Reading a minibinder interface on ribosomal protein uS8

The target is small ribosomal subunit protein uS8 from the Patescibacteria group, possibly a single domain of it: MHSSPILDFLVRIKNAYAVGKKTIKSPSSKTRESIAKLMVKHSYLDNFSVEGKTKKIITLKLSYNDKEPSFTNLKIFSKPGRRIYSPVSSLPWGKTKNSLIIVSTSTGIISHKEAKKQNVGGEIIAEIW

The starting design is a 69-residue minibinder: GEEEEAYLKAQARELLDRVRPYVDDDPESPAFQLMYAFEMMLEGEVKPTPASIRELRRLVDEVEAAENQ

A model of the two together, with the target as the first chain:
């Protein structure tokens, strides 16, 4: 169950920003939709949409501020072969106050700040800033 | 069993890495459809089999051949 398509998804977004794309398309999944929603909430995407019934495609609209990408940095915590799980007390604070650390918890895919608020730990997937 | 499935998923991962450089934003393109298939296997939505991996490998070979002309 712990595959890396989620990491590939995040890398594709970062690379799309690096080359100045306005939108990208990807296979969709519930996890990717949850990450996209989290990224929109944190202004790392303008919006997203999902189309299809049996073969779902997610379309992401990238967010730029005066032609600058909304984020340029991606740190991967959990990799195939080494998953990083953390209790709530050990969740990292982030590189900046605006960092988004993506945590997979029993209650869903949420930010590190929301995980601390809910008093839950989880698998630390990645940080973007 | 689980060992065979893990082995087939590792092959799916390898094939995905081979095809990903050719994937564009066209969901109908061969490379995009291959990426879709491998990612569904890796996420557990589709169970890989030796036959399915063998056929998908052939298709990846075709994409690479077409792009390297």
């Amino acid at each position: 169950m712990h595959s890396s398509p989620i990491l590939d998804f995040l890398v594709r977004i970062k690379n799309a920003y690096a080359v100045g794309k306005k939108t990208i398309k990807s296979p969709s999944s519930k996890t990717r939709e949850s990450i996209a929603k989290l990224m929109v909430k944190h202004s790392y995407l303008d919006n997203f949409s999902v189309e299809g019934k049996t073969k779902k495609i997610i379309t992401l609209k990238l967010s730029y501020n005066d032609k600058e990408p909304s984020f340029t940095n991606l740190k991967i915590f959990s990799k195939p072969g080494r998953r990083i799980y953390s209790p709530v007390s050990s969740l990292p604070w982030g590189k900046t106050k605006n960092s988004l650390i993506i945590v997979s918890t029993s209650t869903g895919i949420i930010s590190h700040k929301e995980a601390k608020k809910q008093n839950v730990g989880g698998e630390i997937i990645a940080e973007i800033w | 069993g689980e060992e065979e499935e893990a082995y087939l998923k590792a092959q799916a991962r390898e094939l995905l890495d081979r095809v990903r450089p050719y994937v564009d934003d066209d969901p109908e393109s061969p490379a995009f459809q291959l990426m879709y298939a491998f990612e569904m296997m890796l996420e557990g939505e589709v169970k890989p089999t030796p036959a399915s991996i063998r056929e998908l490998r052939r298709l990846v070979d075709e994409v690479e051949a077409a792009e390297n002309q």

The site on the target includes helical residues P5, D8, F9, V11, R12 and R32, strand residues T23 to P27 and I57, and loop residues such as H2, S3, K55, K56 and P80. The binder faces it with helix 1, helix 2 and the loop between them. Both chains have a proline at position 27, so it pays to watch which chain is meant.

All structures and binding effects described here come from computation, not from measurement. Each variant is made from, and compared with, the best design so far, called the template.

Q: Binder E39, on helix 2, forms a salt bridge with target R32. What does E39->Y do?

A: It is predicted to improve binding, and the variant becomes the template. The glutamate packs against target P5 and P27, but it also holds a negative charge near target D8. Tyrosine keeps both proline contacts, packs against D8 and R32, and hydrogen-bonds to D8. Elsewhere, binder R13 trades its salt bridge with D8 for contact with target P80, and binder Q33 gains a hydrogen bond to target K55. A neutral ring that can donate a hydrogen bond seems to suit this spot between opposite charges better than an acid.

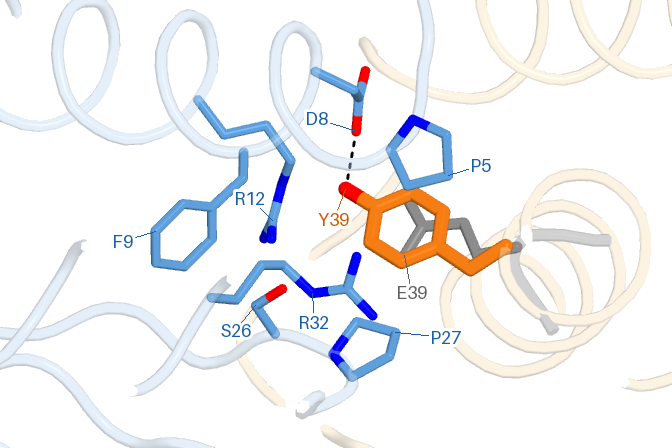
E39->Y near target P5, D8, P27 and R32, with the old side chain in gray, the new one in orange and the target's residues in blue. The close-ups each come from a single predicted structure, whose polar contacts are dashed; a bond that most other predictions lack is treated as absent in the text.

Q: Binder D25, in the loop, only grazes the target strand from T23 to K25. How does D25->N fare?

A: This variant ranks higher and takes over as the template. Asparagine hydrogen-bonds to the backbone of target T23 and K25 and packs against I24 and K25. The two side chains are nearly the same shape, but the amide can donate hydrogen bonds as well as accept them, which probably lets it pair with the strand's backbone.

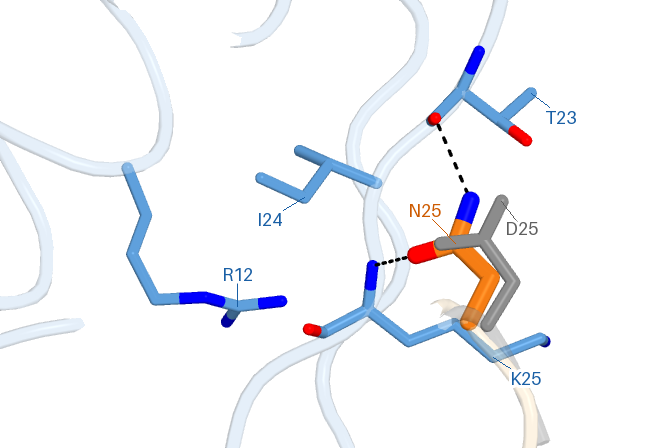
D25->N beside target T23, I24 and K25.

Q: On helix 1, binder L16 rests against target D8. What follows from L16->E?

A: The mutation is predicted to impair binding severely. A packing contact gives way to a negative charge next to D8, and repulsion is the likely cause. Other helix 1 contacts go too: binder R13 leaves target S3, and binder R20 leaves target R12.

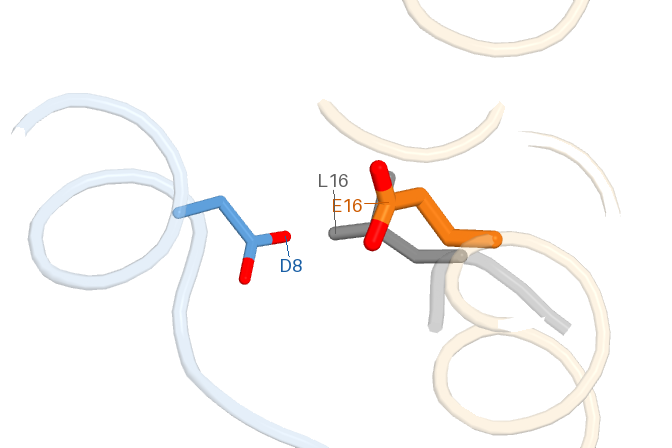
L16->E next to target D8.

Q: What happens when Y39->E puts the original glutamate into the current template?

A: The variant ranks lower, so tyrosine stays. Glutamate recovers the salt bridge with target R32, and binder R13 recovers its own with target D8. However, position 39 loses its packing against target D8, P27 and R32, along with hydrogen bonds to D8 and, in this template, the backbone of target F9. Binder R13 and L16 lose packing as well. The salt bridges apparently cannot make up for these losses and the return of an acid beside D8.

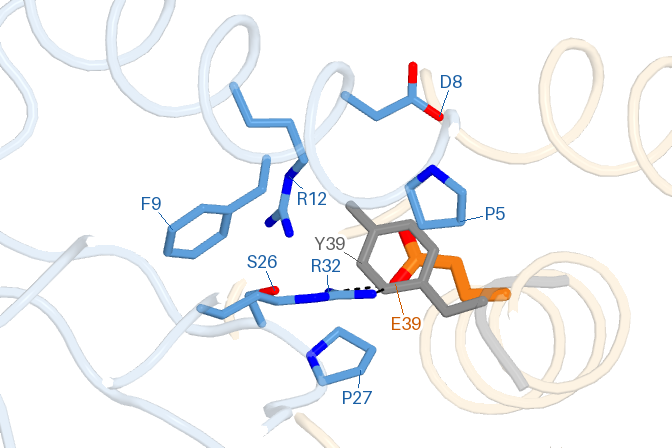
Y39->E among target P5, D8, F9, P27 and R32.

Q: Binder E2 lies at the start of helix 1, and M35 lies on helix 2 at the interface. What is the effect of E2->P + M35->I?

A: Together they are predicted to be beneficial, and both are carried forward. Position 2 has no lasting contact with the target in either form, and isoleucine packs against target R12 and P27 just as methionine does. Binder V23 gains contact with R12, while binder R13 loses target H2. Proline can suit the start of a helix, and isoleucine is less flexible than methionine, but neither mutation is tested alone, so the credit cannot be assigned.

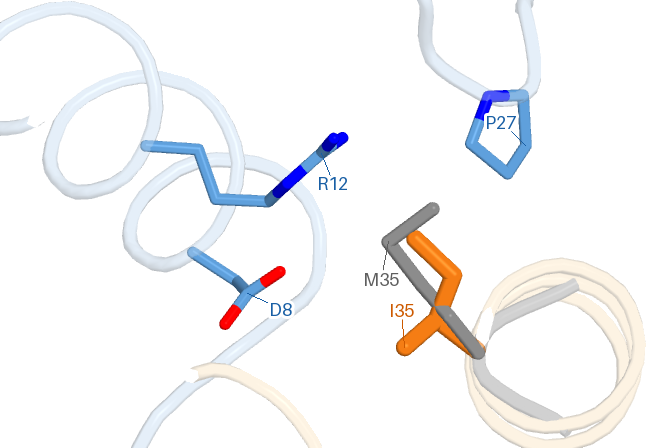
M35->I with target D8, R12 and P27.

Q: Binder R13, on helix 1, now touches target S3 and P80. Where does R13->I rank?

A: It ranks about level with the template, which keeps its arginine. The shorter isoleucine makes no stable contact with the target. Since losing them costs so little, the arginine's contacts appear to be peripheral.

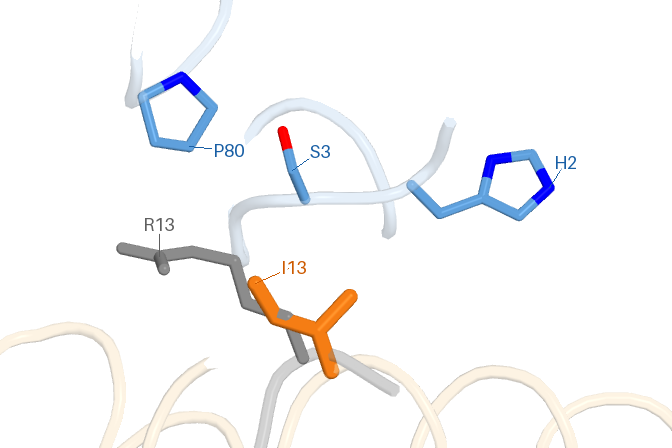
R13->I with target H2, S3 and P80.

Q: Glutamine is uncharged and can donate hydrogen bonds. How does Y39->Q compare with the template?

A: It ranks far lower. Tyrosine packs against target P5, D8, P27 and R32 and hydrogen-bonds to D8, whereas the glutamine variant cannot be placed reliably on the target. There are no new contacts to inspect, but the result suggests that avoiding a negative charge is not enough, and that the ring's bulk and reach matter.

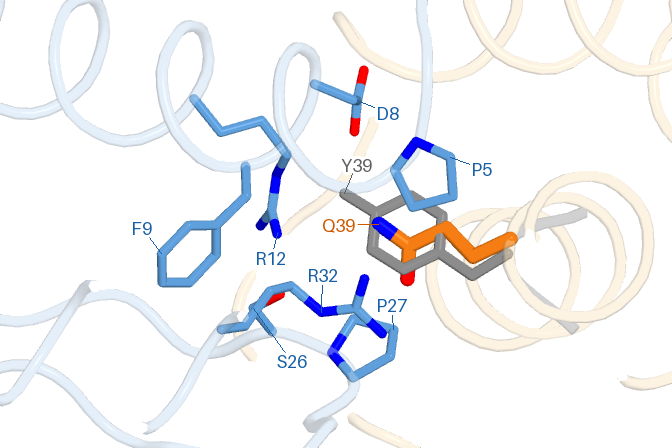
Y39->Q, laid onto the template's pose, among target P5, D8, P27 and R32.

Q: Binder Y36 and E43 flank Y39 along helix 2. What does Y36->I + E43->D do?

A: A large impairment of binding is predicted, with no trustworthy bound arrangement. In the template, Y36 packs against target P27, K55 and I57 and hydrogen-bonds to the backbone of K56. E43 packs against target P5 and forms a salt bridge with R32. Isoleucine lacks the ring and hydroxyl, while aspartate keeps the charge but shortens its reach. Either mutation, or both, could be responsible.

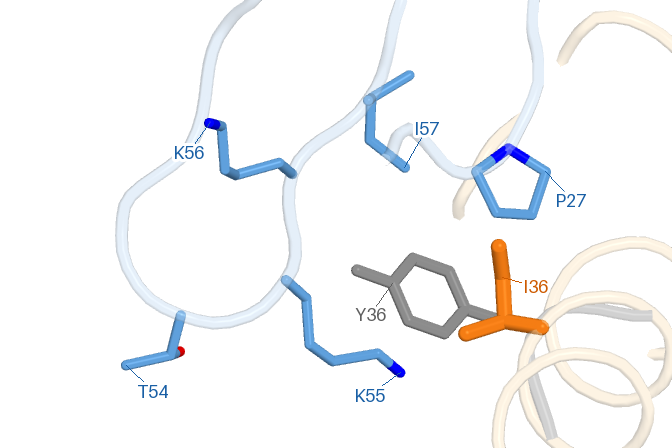
Y36->I, laid onto the template's pose, near target P27, K55, K56 and I57.

Q: Binder N25 bonds to the target strand, and Q33, on helix 2, bonds to target K55. What comes of N25->L + Q33->E?

A: The pair is predicted to be strongly deleterious, and the binder's placement becomes uncertain. A leucine side chain cannot make asparagine's hydrogen bonds to the backbone of target T23 and K25, which is a plausible cause. Glutamate could in principle pair with K55, but its own effect cannot be separated from that of the leucine.

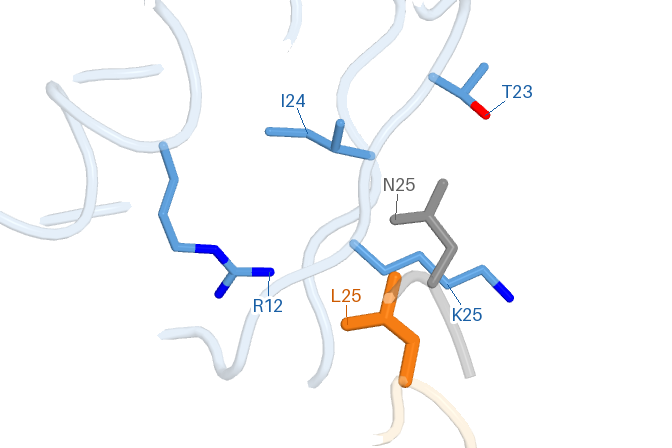
N25->L beside target T23, I24 and K25.

Q: Binder A51 sits on helix 3. What is the outcome of A51->E?

A: It is predicted to be neutral and is not kept. Neither alanine nor glutamate holds a contact with the target, so the added charge presumably has little to act on at the interface.

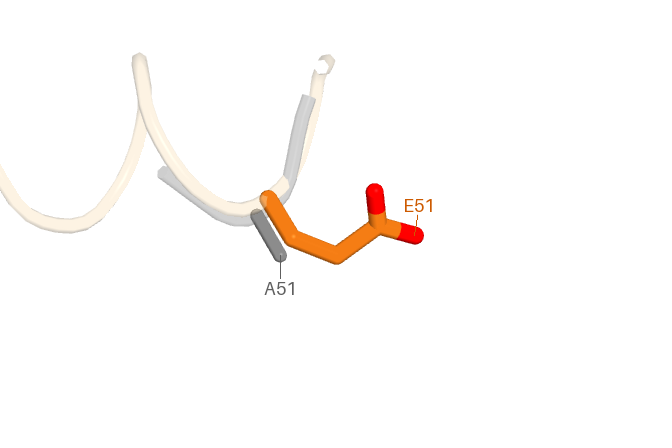
A51->E, with no target residue close enough to be drawn.

Q: The template has acquired P2 and I35 since glutamate was last tried at binder position 39. How does Y39->E fare now?

A: This time it ranks far lower, and no dependable pose emerges. The mutation again removes the ring that spans target P5, D8, P27 and R32, and replaces a hydrogen-bond donor for D8 with an acid. The direction matches the earlier result, although the contacts do not explain why the penalty is larger in this template.

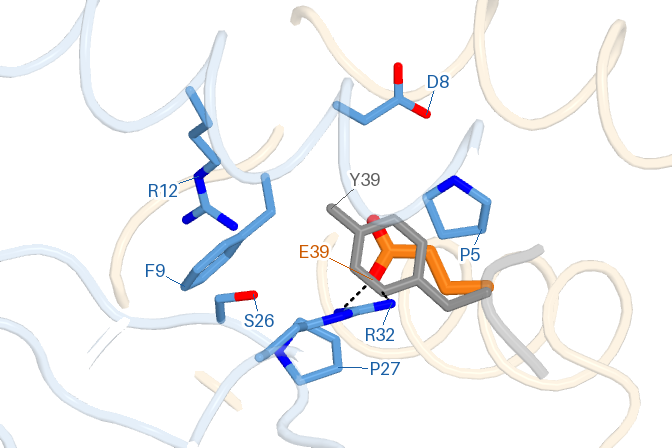
Y39->E in the later template, among target P5, D8, P27 and R32.

Q: Each mutation in N25->D + Y36->F changes a polar group while largely preserving shape. What do they do together?

A: They are predicted to impair binding. Aspartate keeps a hydrogen bond to the backbone of target K25, but loses the one to T23 and the packing against I24 and K25. Phenylalanine still packs against target P27, K55 and I57, but has no hydroxyl for the backbone of K56. Binder R13 picks up target H2. Both mutations remove backbone hydrogen bonds, so this variant alone cannot say which matters.

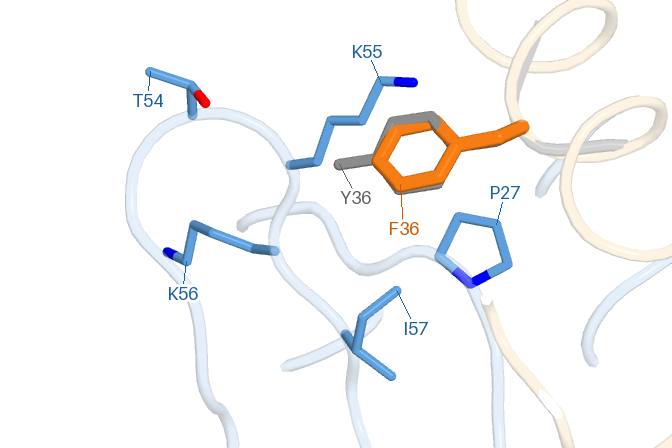
Y36->F near target P27, K55, K56 and I57.

Q: What does N25->D do by itself?

A: It too ranks lower than the template. Once more, only the hydrogen bond to the backbone of target K25 remains, which supports the idea that the amide's donor group is valuable. Because this mutation is enough to lower the rank, the previous result does not establish a cost for removing the hydroxyl of binder Y36.

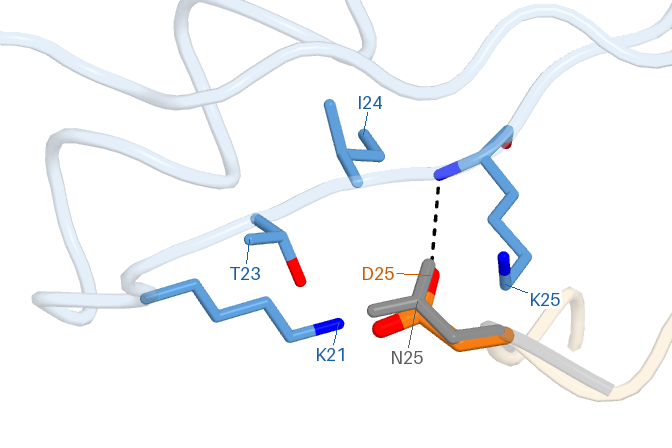
N25->D with target K21, T23, I24 and K25.

Q: Binder L42, on helix 2, packs against target P5. What is the effect of L42->M?

A: The mutation is predicted to be deleterious, so leucine stays. Methionine also packs against P5, and the only contact lost is between binder R13 and target S3. That explains little, given the neutral result of R13->I. The branched, less flexible leucine may simply fit the proline better.

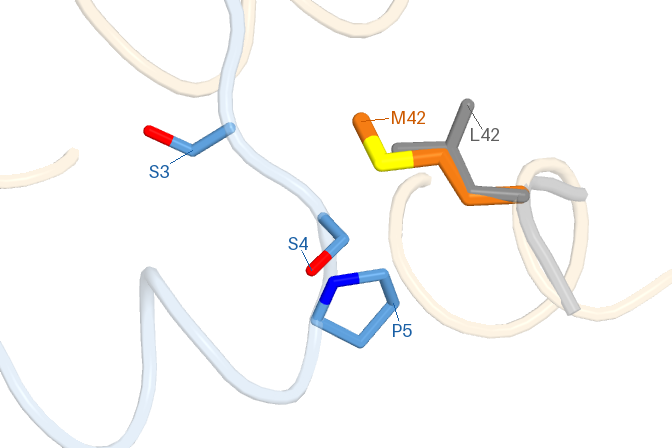
L42->M with target S3, S4 and P5.

Q: Binder D61 is on helix 3. How does D61->E compare?

A: The variant ranks higher and becomes the template. Neither acid makes lasting contact with the target, and the only gain is binder R13 touching target H2, so the contacts offer no clear explanation. Glutamate generally favors helices more than aspartate does, and it may steady the binder's fold.

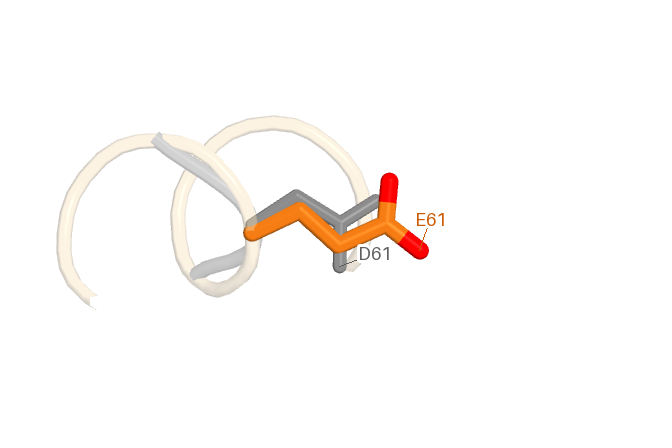
D61->E, with no target residue near enough to be shown.

Q: The binder's own P27, in the loop, packs against target K25 and I57. What does P27->G do?

A: Binding is predicted to be greatly impaired, and the variant finds no reliable position on the target. Glycine removes the ring that makes those contacts and frees a backbone that proline restrains. Both effects may contribute, particularly in the loop that also presents binder N25.

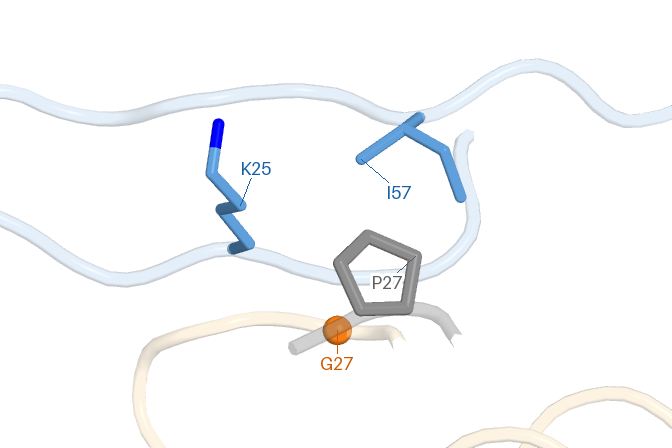
Binder P27->G, laid onto the template's pose, beside target K25 and I57.

The best design overall carries E2->P + D25->N + M35->I + E39->Y + D61->E. It ranks far higher than the starting design, and its interface is predicted with confidence.

Its sequence is: GPEEEAYLKAQARELLDRVRPYVDNDPESPAFQLIYAFYMMLEGEVKPTPASIRELRRLVEEVEAAENQ

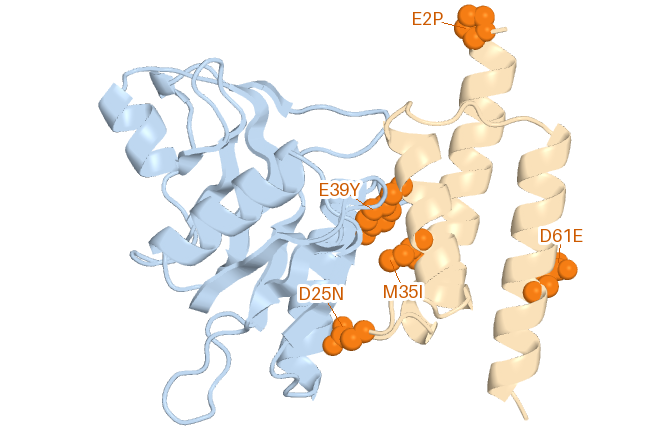
The whole final complex, with the target in pale blue, the binder in pale orange and the side chains that differ from the start as orange spheres.

For this target, the predictions favor an interface carried by binder helix 2 and the loop before it. At binder position 39 they favor tyrosine, which packs against target P5, P27 and R32 while hydrogen-bonding to D8. In the loop, they favor asparagine at 25 to bond with the target strand's backbone, and proline at 27 against target K25 and I57. Leucine is preferred to methionine at 42, over target P5.

Binder Y36 and E43 are best kept, as an aromatic ring against target P27, K55 and I57 and a long acid reaching R32, although neither is changed alone. Binder F32 and I35 add hydrophobic packing around target P27, and R20 forms a salt bridge with target D8, but their individual contributions are untested. Binder positions 13 and 51 tolerate the substitutions tried, and glutamate ranks above aspartate at 61, away from the interface.

The predictions argue against acids at binder positions 16 and 39, both close to target D8, even where an acid gains a salt bridge with R32. They also disfavor glutamine in place of the ring at 39, aspartate in place of the amide at 25, and glycine in place of the loop's proline.